# Reading the interface of a helical minibinder

The target was a peptidase S9 prolyl oligopeptidase catalytic domain-containing protein from Bacillaceae, possibly just one domain of it, and the binder was a 93-residue miniprotein.

Target sequence: MGLMSDPYPSSITHDRYDVYINQDFIGQKYLLTAQESVHDIDEFLKNEGIKEFESYLDGDHYYIKAGENERRAAEVLKVYLQNR

Starting design: MSEEEEEERAAFRVRIRAKILIVRIRRIIDMLRNPGASEEERREAREYAEKFSYKYSNIYREARPLLRSPYIRRLMEELKSALDLLKRIIASQ

Modelled complex:
Amino acid sequence: MGLMSDPYPSSITHDRYDVYINQDFIGQKYLLTAQESVHDIDEFLKNEGIKEFESYLDGDHYYIKAGENERRAAEVLKVYLQNR
Amino acid sequence: MSEEEEEERAAFRVRIRAKILIVRIRRIIDMLRNPGASEEERREAREYAEKFSYKYSNIYREARPLLRSPYIRRLMEELKSALDLLKRIIASQ
Repeated sequence: MGLMSDPYPSSITHDRYDVYINQDFIGQKYLLTAQESVHDIDEFLKNEGIKEFESYLDGDHYYIKAGENERRAAEVLKVYLQNR
Repeated sequence: MSEEEEEERAAFRVRIRAKILIVRIRRIIDMLRNPGASEEERREAREYAEKFSYKYSNIYREARPLLRSPYIRRLMEELKSALDLLKRIIASQ
């Protein structure tokens, strides 16, 4: 039997995530329906041809490490995140 | 900033915004066509979709001076087609 307790309910989700690229705040992703996810950002970047990046979710903070794609990823996401 | 650079930036914005809306429209279409979706889920999807005509109009206004571009024109046609399909599905329910 596992003794690890989860101090936070597993159903905790956020309707807004602060999004960062390489430590720079880029904007906020709002989830307006149950079908939307903060991970939609990853699929959109890939659709824009930006396939080499890492992402990490920490609470209501979403971090993207884009390496050499930083400038292009930031340009895409600045428009993407302004569009609610 | 040159006029050509401004046009390129506008085309970039239109491309990103149109693609976002296309994805959202298609997800709502899929939800409304899913026989397993609850009535609550269907209602929420329809309420969210009520904003899409306004969003389309905003994107089209930005796209209108750019419609000489075959790429932008085709993208806007795809968006309009998706929106029209969504409206037909909603009207049929």

Every structure and binding outcome here came from computation rather than experiment.

The starting design laid its first helix across the target. Binder F12, I16 and I20 covered a largely hydrophobic helical surface that included target F44, V76, V79 and Y80. Binder R15 and K19 formed salt bridges with target E48, R24 with target E36, and R27 with target D40. From the second helix, binder Y48 rested on the target loop at L32 and T33, and K55 hydrogen-bonded to the backbone of target R84.

Each step tested one mutation on the working design, meaning the best design up to that point.

## Step 1: K19→Y

In silico, K19→Y should not alter affinity for the target. The lysine had packed on target F44 and paired with target E48. Tyrosine kept F44 and reached target N47 but gave up the salt bridge, while binder I16 and I20 lost some packing. The new contact may have offset these losses, and the lysine stayed.

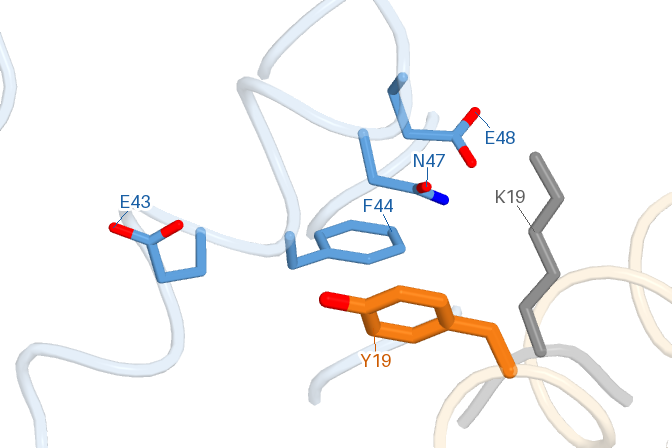
K19→Y near target F44, N47 and E48, with the old side chain in gray, the new one in orange and target residues in blue. Dashes in these pictures mark polar contacts in a single prediction; the text follows the consensus of the predictions, so the two can differ.

## Step 2: I16→Q

As for I16→Q, the binder was predicted to end up binding far worse. In the first helix, the isoleucine had nestled among target F44, E48, V79 and Y80, but with glutamine the binder could not be placed reliably. A flexible, polar amide was probably a poor substitute for a branched hydrocarbon on this surface.

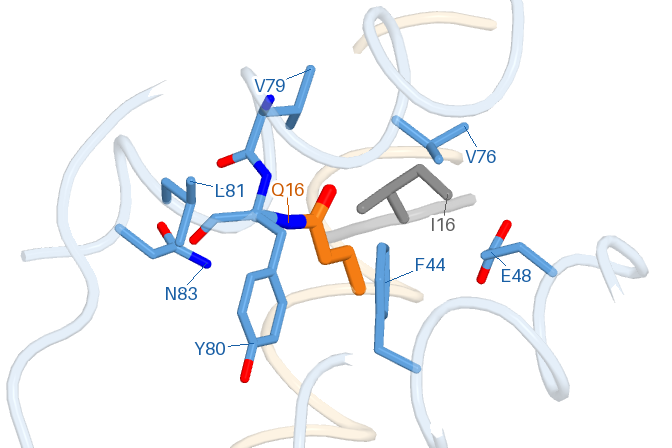
I16→Q among target F44, E48, V79 and Y80.

## Step 3: R13→K

Swapped into the working design, R13→K did not alter predicted binding. Both side chains only grazed target V79, and both carry a positive charge, so little changed at this edge of the interface. The arginine was retained.

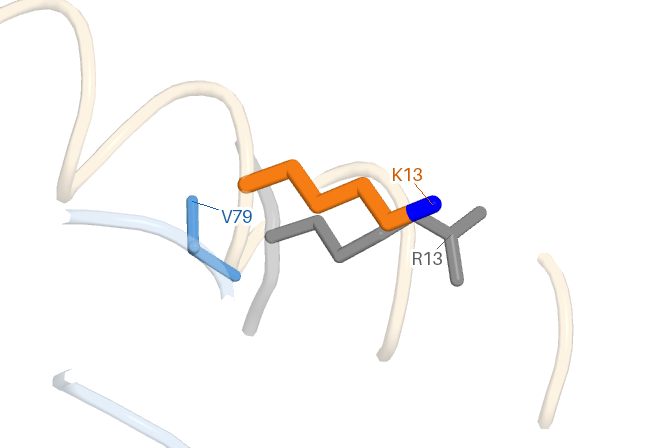
R13→K beside target V79.

## Step 4: K19→R

The K19→R variant was predicted to bind less tightly than the working design. Arginine preserved the packing on target F44 and the salt bridge with target E48, and it added packing on target N47. These contacts did not explain the decline, a reminder that touching more of the target need not help.

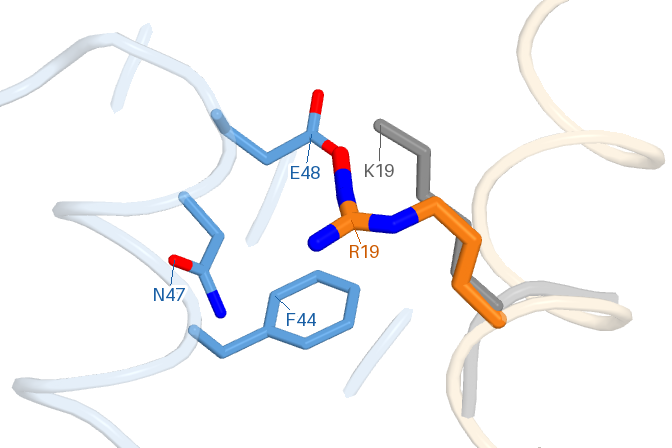
K19→R near target F44, N47 and E48.

## Step 5: K55→M

The thing to know about K55→M was that it left the modelled interaction about as strong as before. In the second helix, methionine traded lysine's hydrogen bond to the backbone of target R84 for packing on target L32. Binder Y48 lost its own packing on L32 but gained a hydrogen bond to the backbone of target A34. The exchanges apparently balanced, and the mutation was not kept.

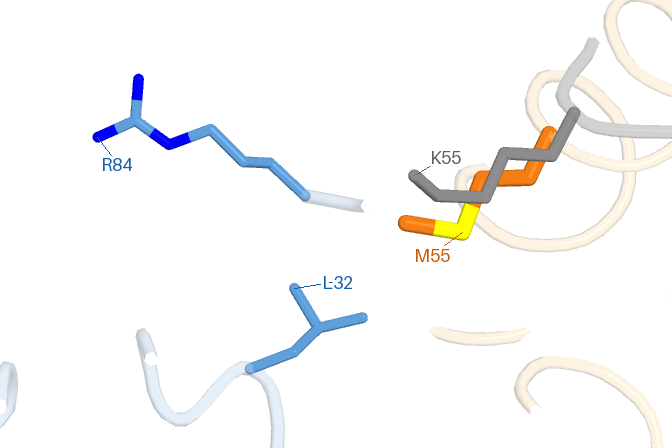
K55→M near target L32 and R84.

## Step 6: Y48→E

In silico, Y48→E should sharply lower affinity for the target. The binder's tyrosine had covered target L32 and T33, and without it no dependable binding arrangement emerged. Glutamate lacks the broad aromatic face that probably suited this loop, and its charge may have been unwelcome near target E36.

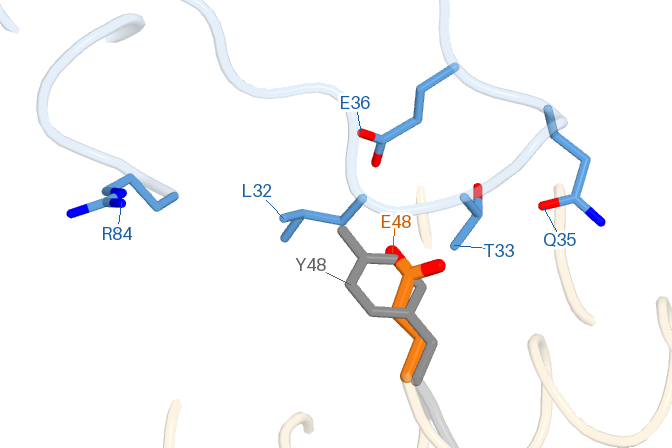
Y48→E, laid onto the earlier design's pose, near target L32, T33 and E36.

## Step 7: I16→H

With I16→H, the binder was expected to bind far worse. Isoleucine's packing against target F44, E48, V79 and Y80 gave way to an uncertain placement of the binder. Histidine's flat, polar ring presumably matched neither the shape nor the chemistry of the site.

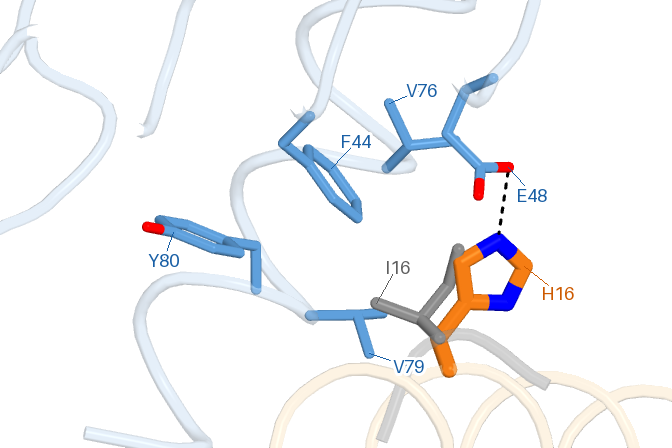
I16→H among target F44, E48, V79 and Y80.

## Step 8: I20→V

Introduced into the working design, I20→V boosted predicted binding. Valine, one carbon smaller, packed on the same target residues, F44, Y80 and N83, and binder R24 gained a hydrogen bond to the backbone of N83. The smaller side chain may have let the first helix settle more comfortably. V20 was carried forward in the new working design.

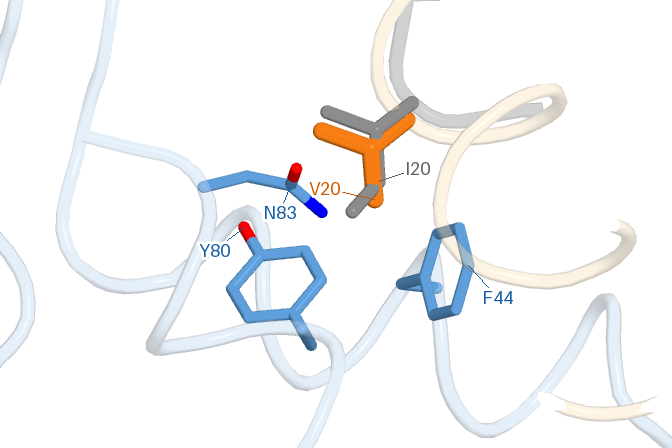
I20→V against target F44, Y80 and N83.

## Step 9: V23→M

The V23→M variant was predicted to bind about as tightly as the working design. Valine had made no lasting contact from its place in the first helix, whereas the longer methionine reached target Y80, and binder I28 gained packing on target T33. Ordering a flexible side chain may have cost as much as the packing returned. The valine stayed.

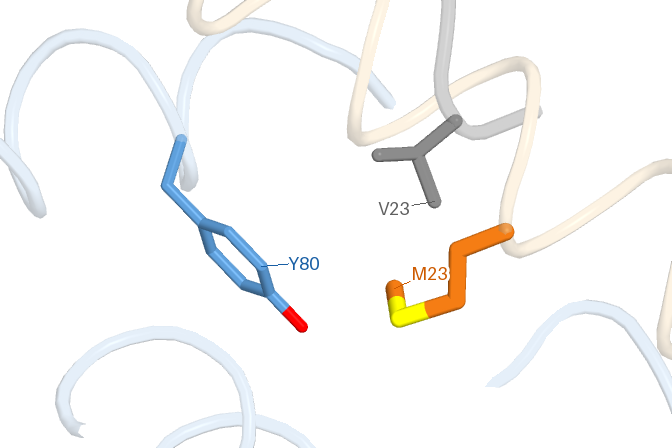
V23→M beside target Y80.

## Step 10: I16→L

The main point about I16→L was that it greatly weakened the modelled interaction. Where isoleucine had fitted against target F44, E48, V79 and Y80, leucine yielded no trustworthy complex. The two are hydrophobic isomers that branch at different carbons, so the result suggested that this site depended on shape as well as hydrophobicity.

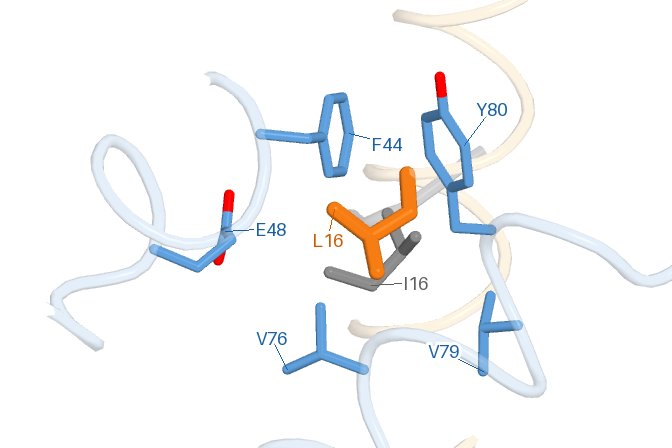
I16→L among target F44, E48, V79 and Y80.

## Step 11: R24→H

In silico, R24→H should lower affinity for the target. Although close to the like charge of target K29, this first-helix arginine had packed on target L32, paired with target E36 and hydrogen-bonded to the backbone of target N83. Histidine only brushed target N83 and R84, and binder Y48 lost a hydrogen bond to the L32 backbone. A shorter, mostly neutral side chain probably could not link these loops.

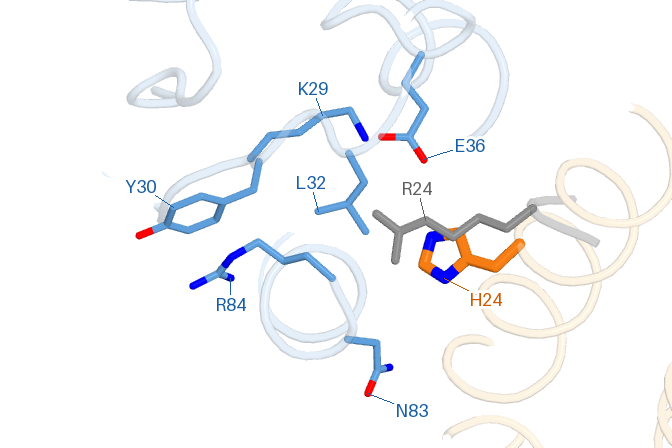
R24→H near target K29, L32, E36, N83 and R84.

## Step 12: I28→S

As for I28→S, the binder ended up with about the same predicted binding. The first-helix isoleucine had only skimmed target T33. Serine made no persistent contact, while binder E44 picked up packing on T33. There seemed to be little direct contact to lose, and the working design kept its isoleucine.

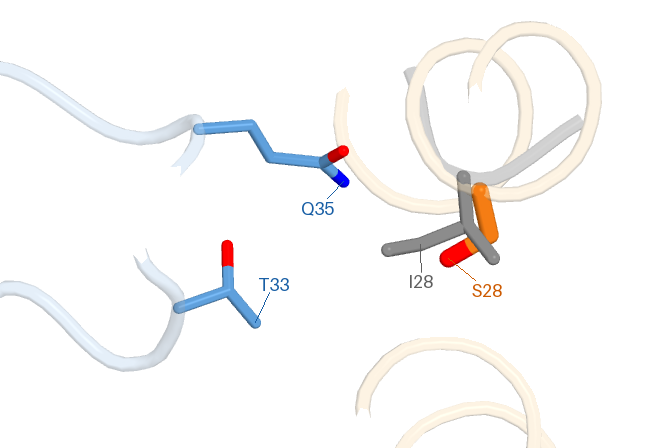
I28→S near target T33 and Q35.

## Step 13: F12→V

Placed in the working design, F12→V impaired predicted binding. Phenylalanine had spread over target E75, V76 and V79, whereas valine scarcely reached V79. Binder I16 gained target V76 but lost target E48, and binder K19 and V20 both lost target F44. The large ring probably helped seat the whole first helix.

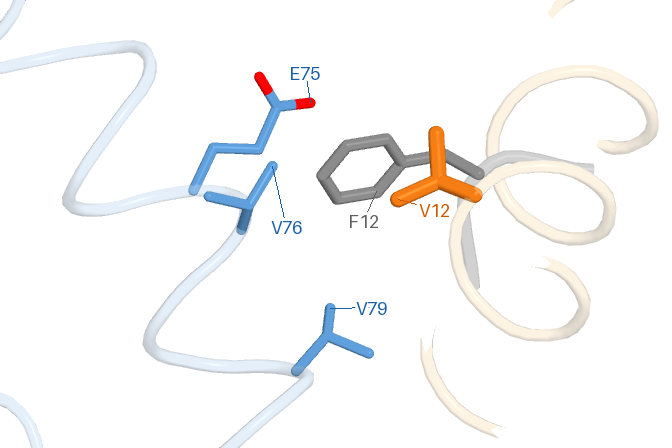
F12→V against target E75, V76 and V79.

## Step 14: R24→T

The R24→T variant was predicted to bind less tightly than the working design. Threonine held no stable contact, forfeiting arginine's interactions with target L32, E36 and N83, and binder Y48 again lost its hydrogen bond to the L32 backbone. As with histidine, reach and positive charge seemed to be worth more than relief from target K29.

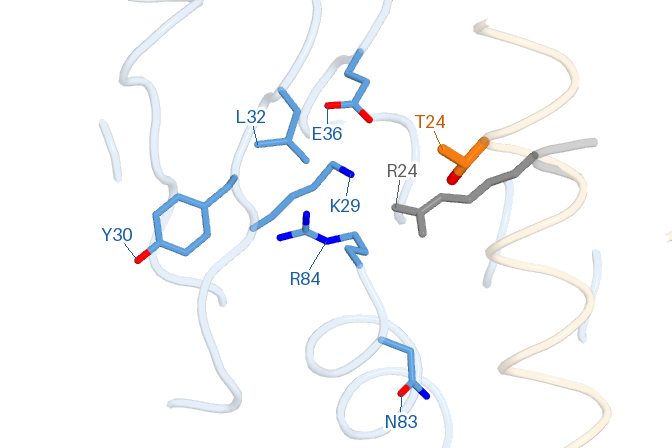
R24→T near target K29, L32, E36 and N83.

## Step 15: I16→N

What mattered about I16→N was that it severely weakened the predicted interaction. With short, polar asparagine in place of the isoleucine that packed on target F44, E48, V79 and Y80, the binder had no well-defined position. Together with glutamine, histidine and leucine, this pointed to a need for isoleucine's particular nonpolar shape.

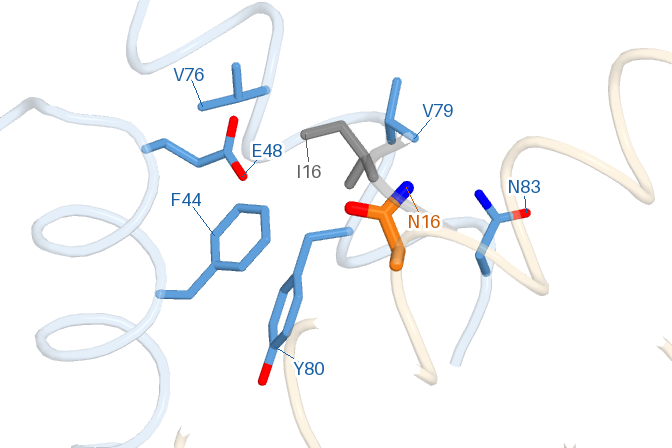
I16→N among target F44, E48, V79 and Y80.

## Step 16: K51→R

In silico, K51→R should raise affinity for the target. In the second helix, the lysine had made no regular contact, and arginine just reached target L32. Its broader tip may have helped cover the loop, but so light a touch hardly explained the gain. R51 joined V20 in the working design.

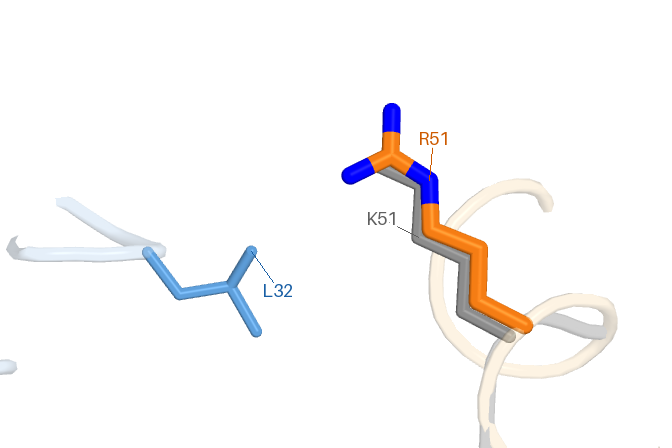
K51→R beside target L32.

## Step 17: I28→V

With I28→V, the binder was expected to end up binding worse. Isoleucine and valine both made only glancing contact with target T33. The contacts offered no explanation, particularly as the still smaller serine had been tolerated in the earlier working design.

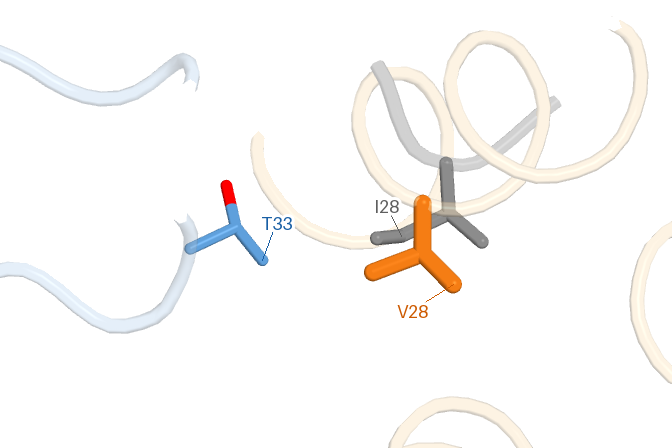
I28→V beside target T33.

## Step 18: R27→K

Swapped into the working design, R27→K boosted predicted binding. Lysine kept arginine's salt bridge with target D40, and added packing on target Q35 and E36 and a hydrogen bond to the Q35 backbone. Binder R24 also gained packing on E36, and binder I28 on target T33. The slimmer side chain may have fitted closer to the loop, and K27 was kept.

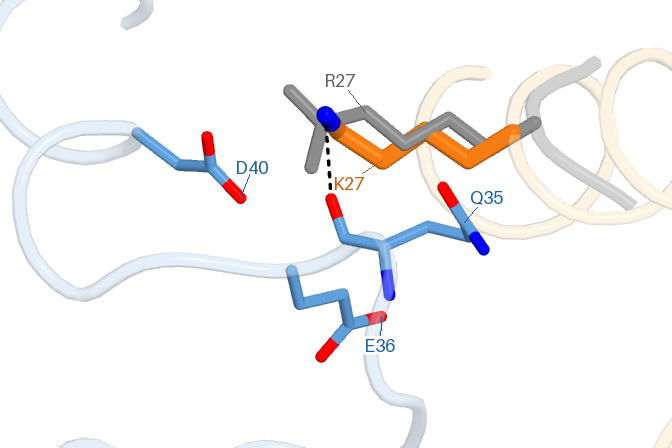
R27→K near target Q35, E36 and D40.

## The final design

The best design overall carried I20→V + R27→K + K51→R. These conservative mutations, each tested in its own step, gave a confidently modelled interface and far better predicted binding than the start.

Final design: MSEEEEEERAAFRVRIRAKVLIVRIRKIIDMLRNPGASEEERREAREYAERFSYKYSNIYREARPLLRSPYIRRLMEELKSALDLLKRIIASQ

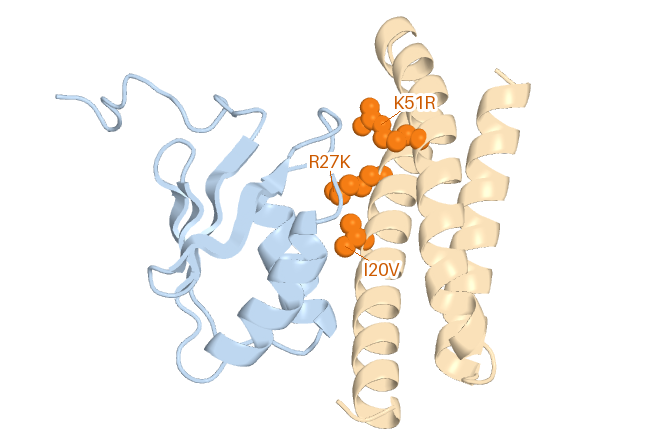
The final complex, with the target in pale blue, the binder in pale orange and the side chains changed by I20→V + R27→K + K51→R as orange spheres.

## What this target wants from a binder

The predictions favored a closely fitted hydrophobic stripe on the binder's first helix. That meant a large aromatic at position 12 over target E75, V76 and V79, isoleucine specifically at 16 among target F44, V79 and Y80, and compact valine at 20. On the second helix, they favored tyrosine at 48 against target L32 and T33.

Around this core, they favored positive side chains matched to their sites: arginine at binder position 24 for target E36 and the N83 backbone, lysine at 27 for target D40 and Q35, and, for less clear reasons, arginine at 51. Binder positions 13, 23 and 55 each tolerated the one alternative tried, while 19 accepted tyrosine and 28 accepted serine.

The changes to avoid, by these predictions, were above all replacing binder I16, even with leucine, or putting glutamate at binder position 48. Shortening binder F12 or R24 was also costly, as were the seemingly mild K19→R and I28→V.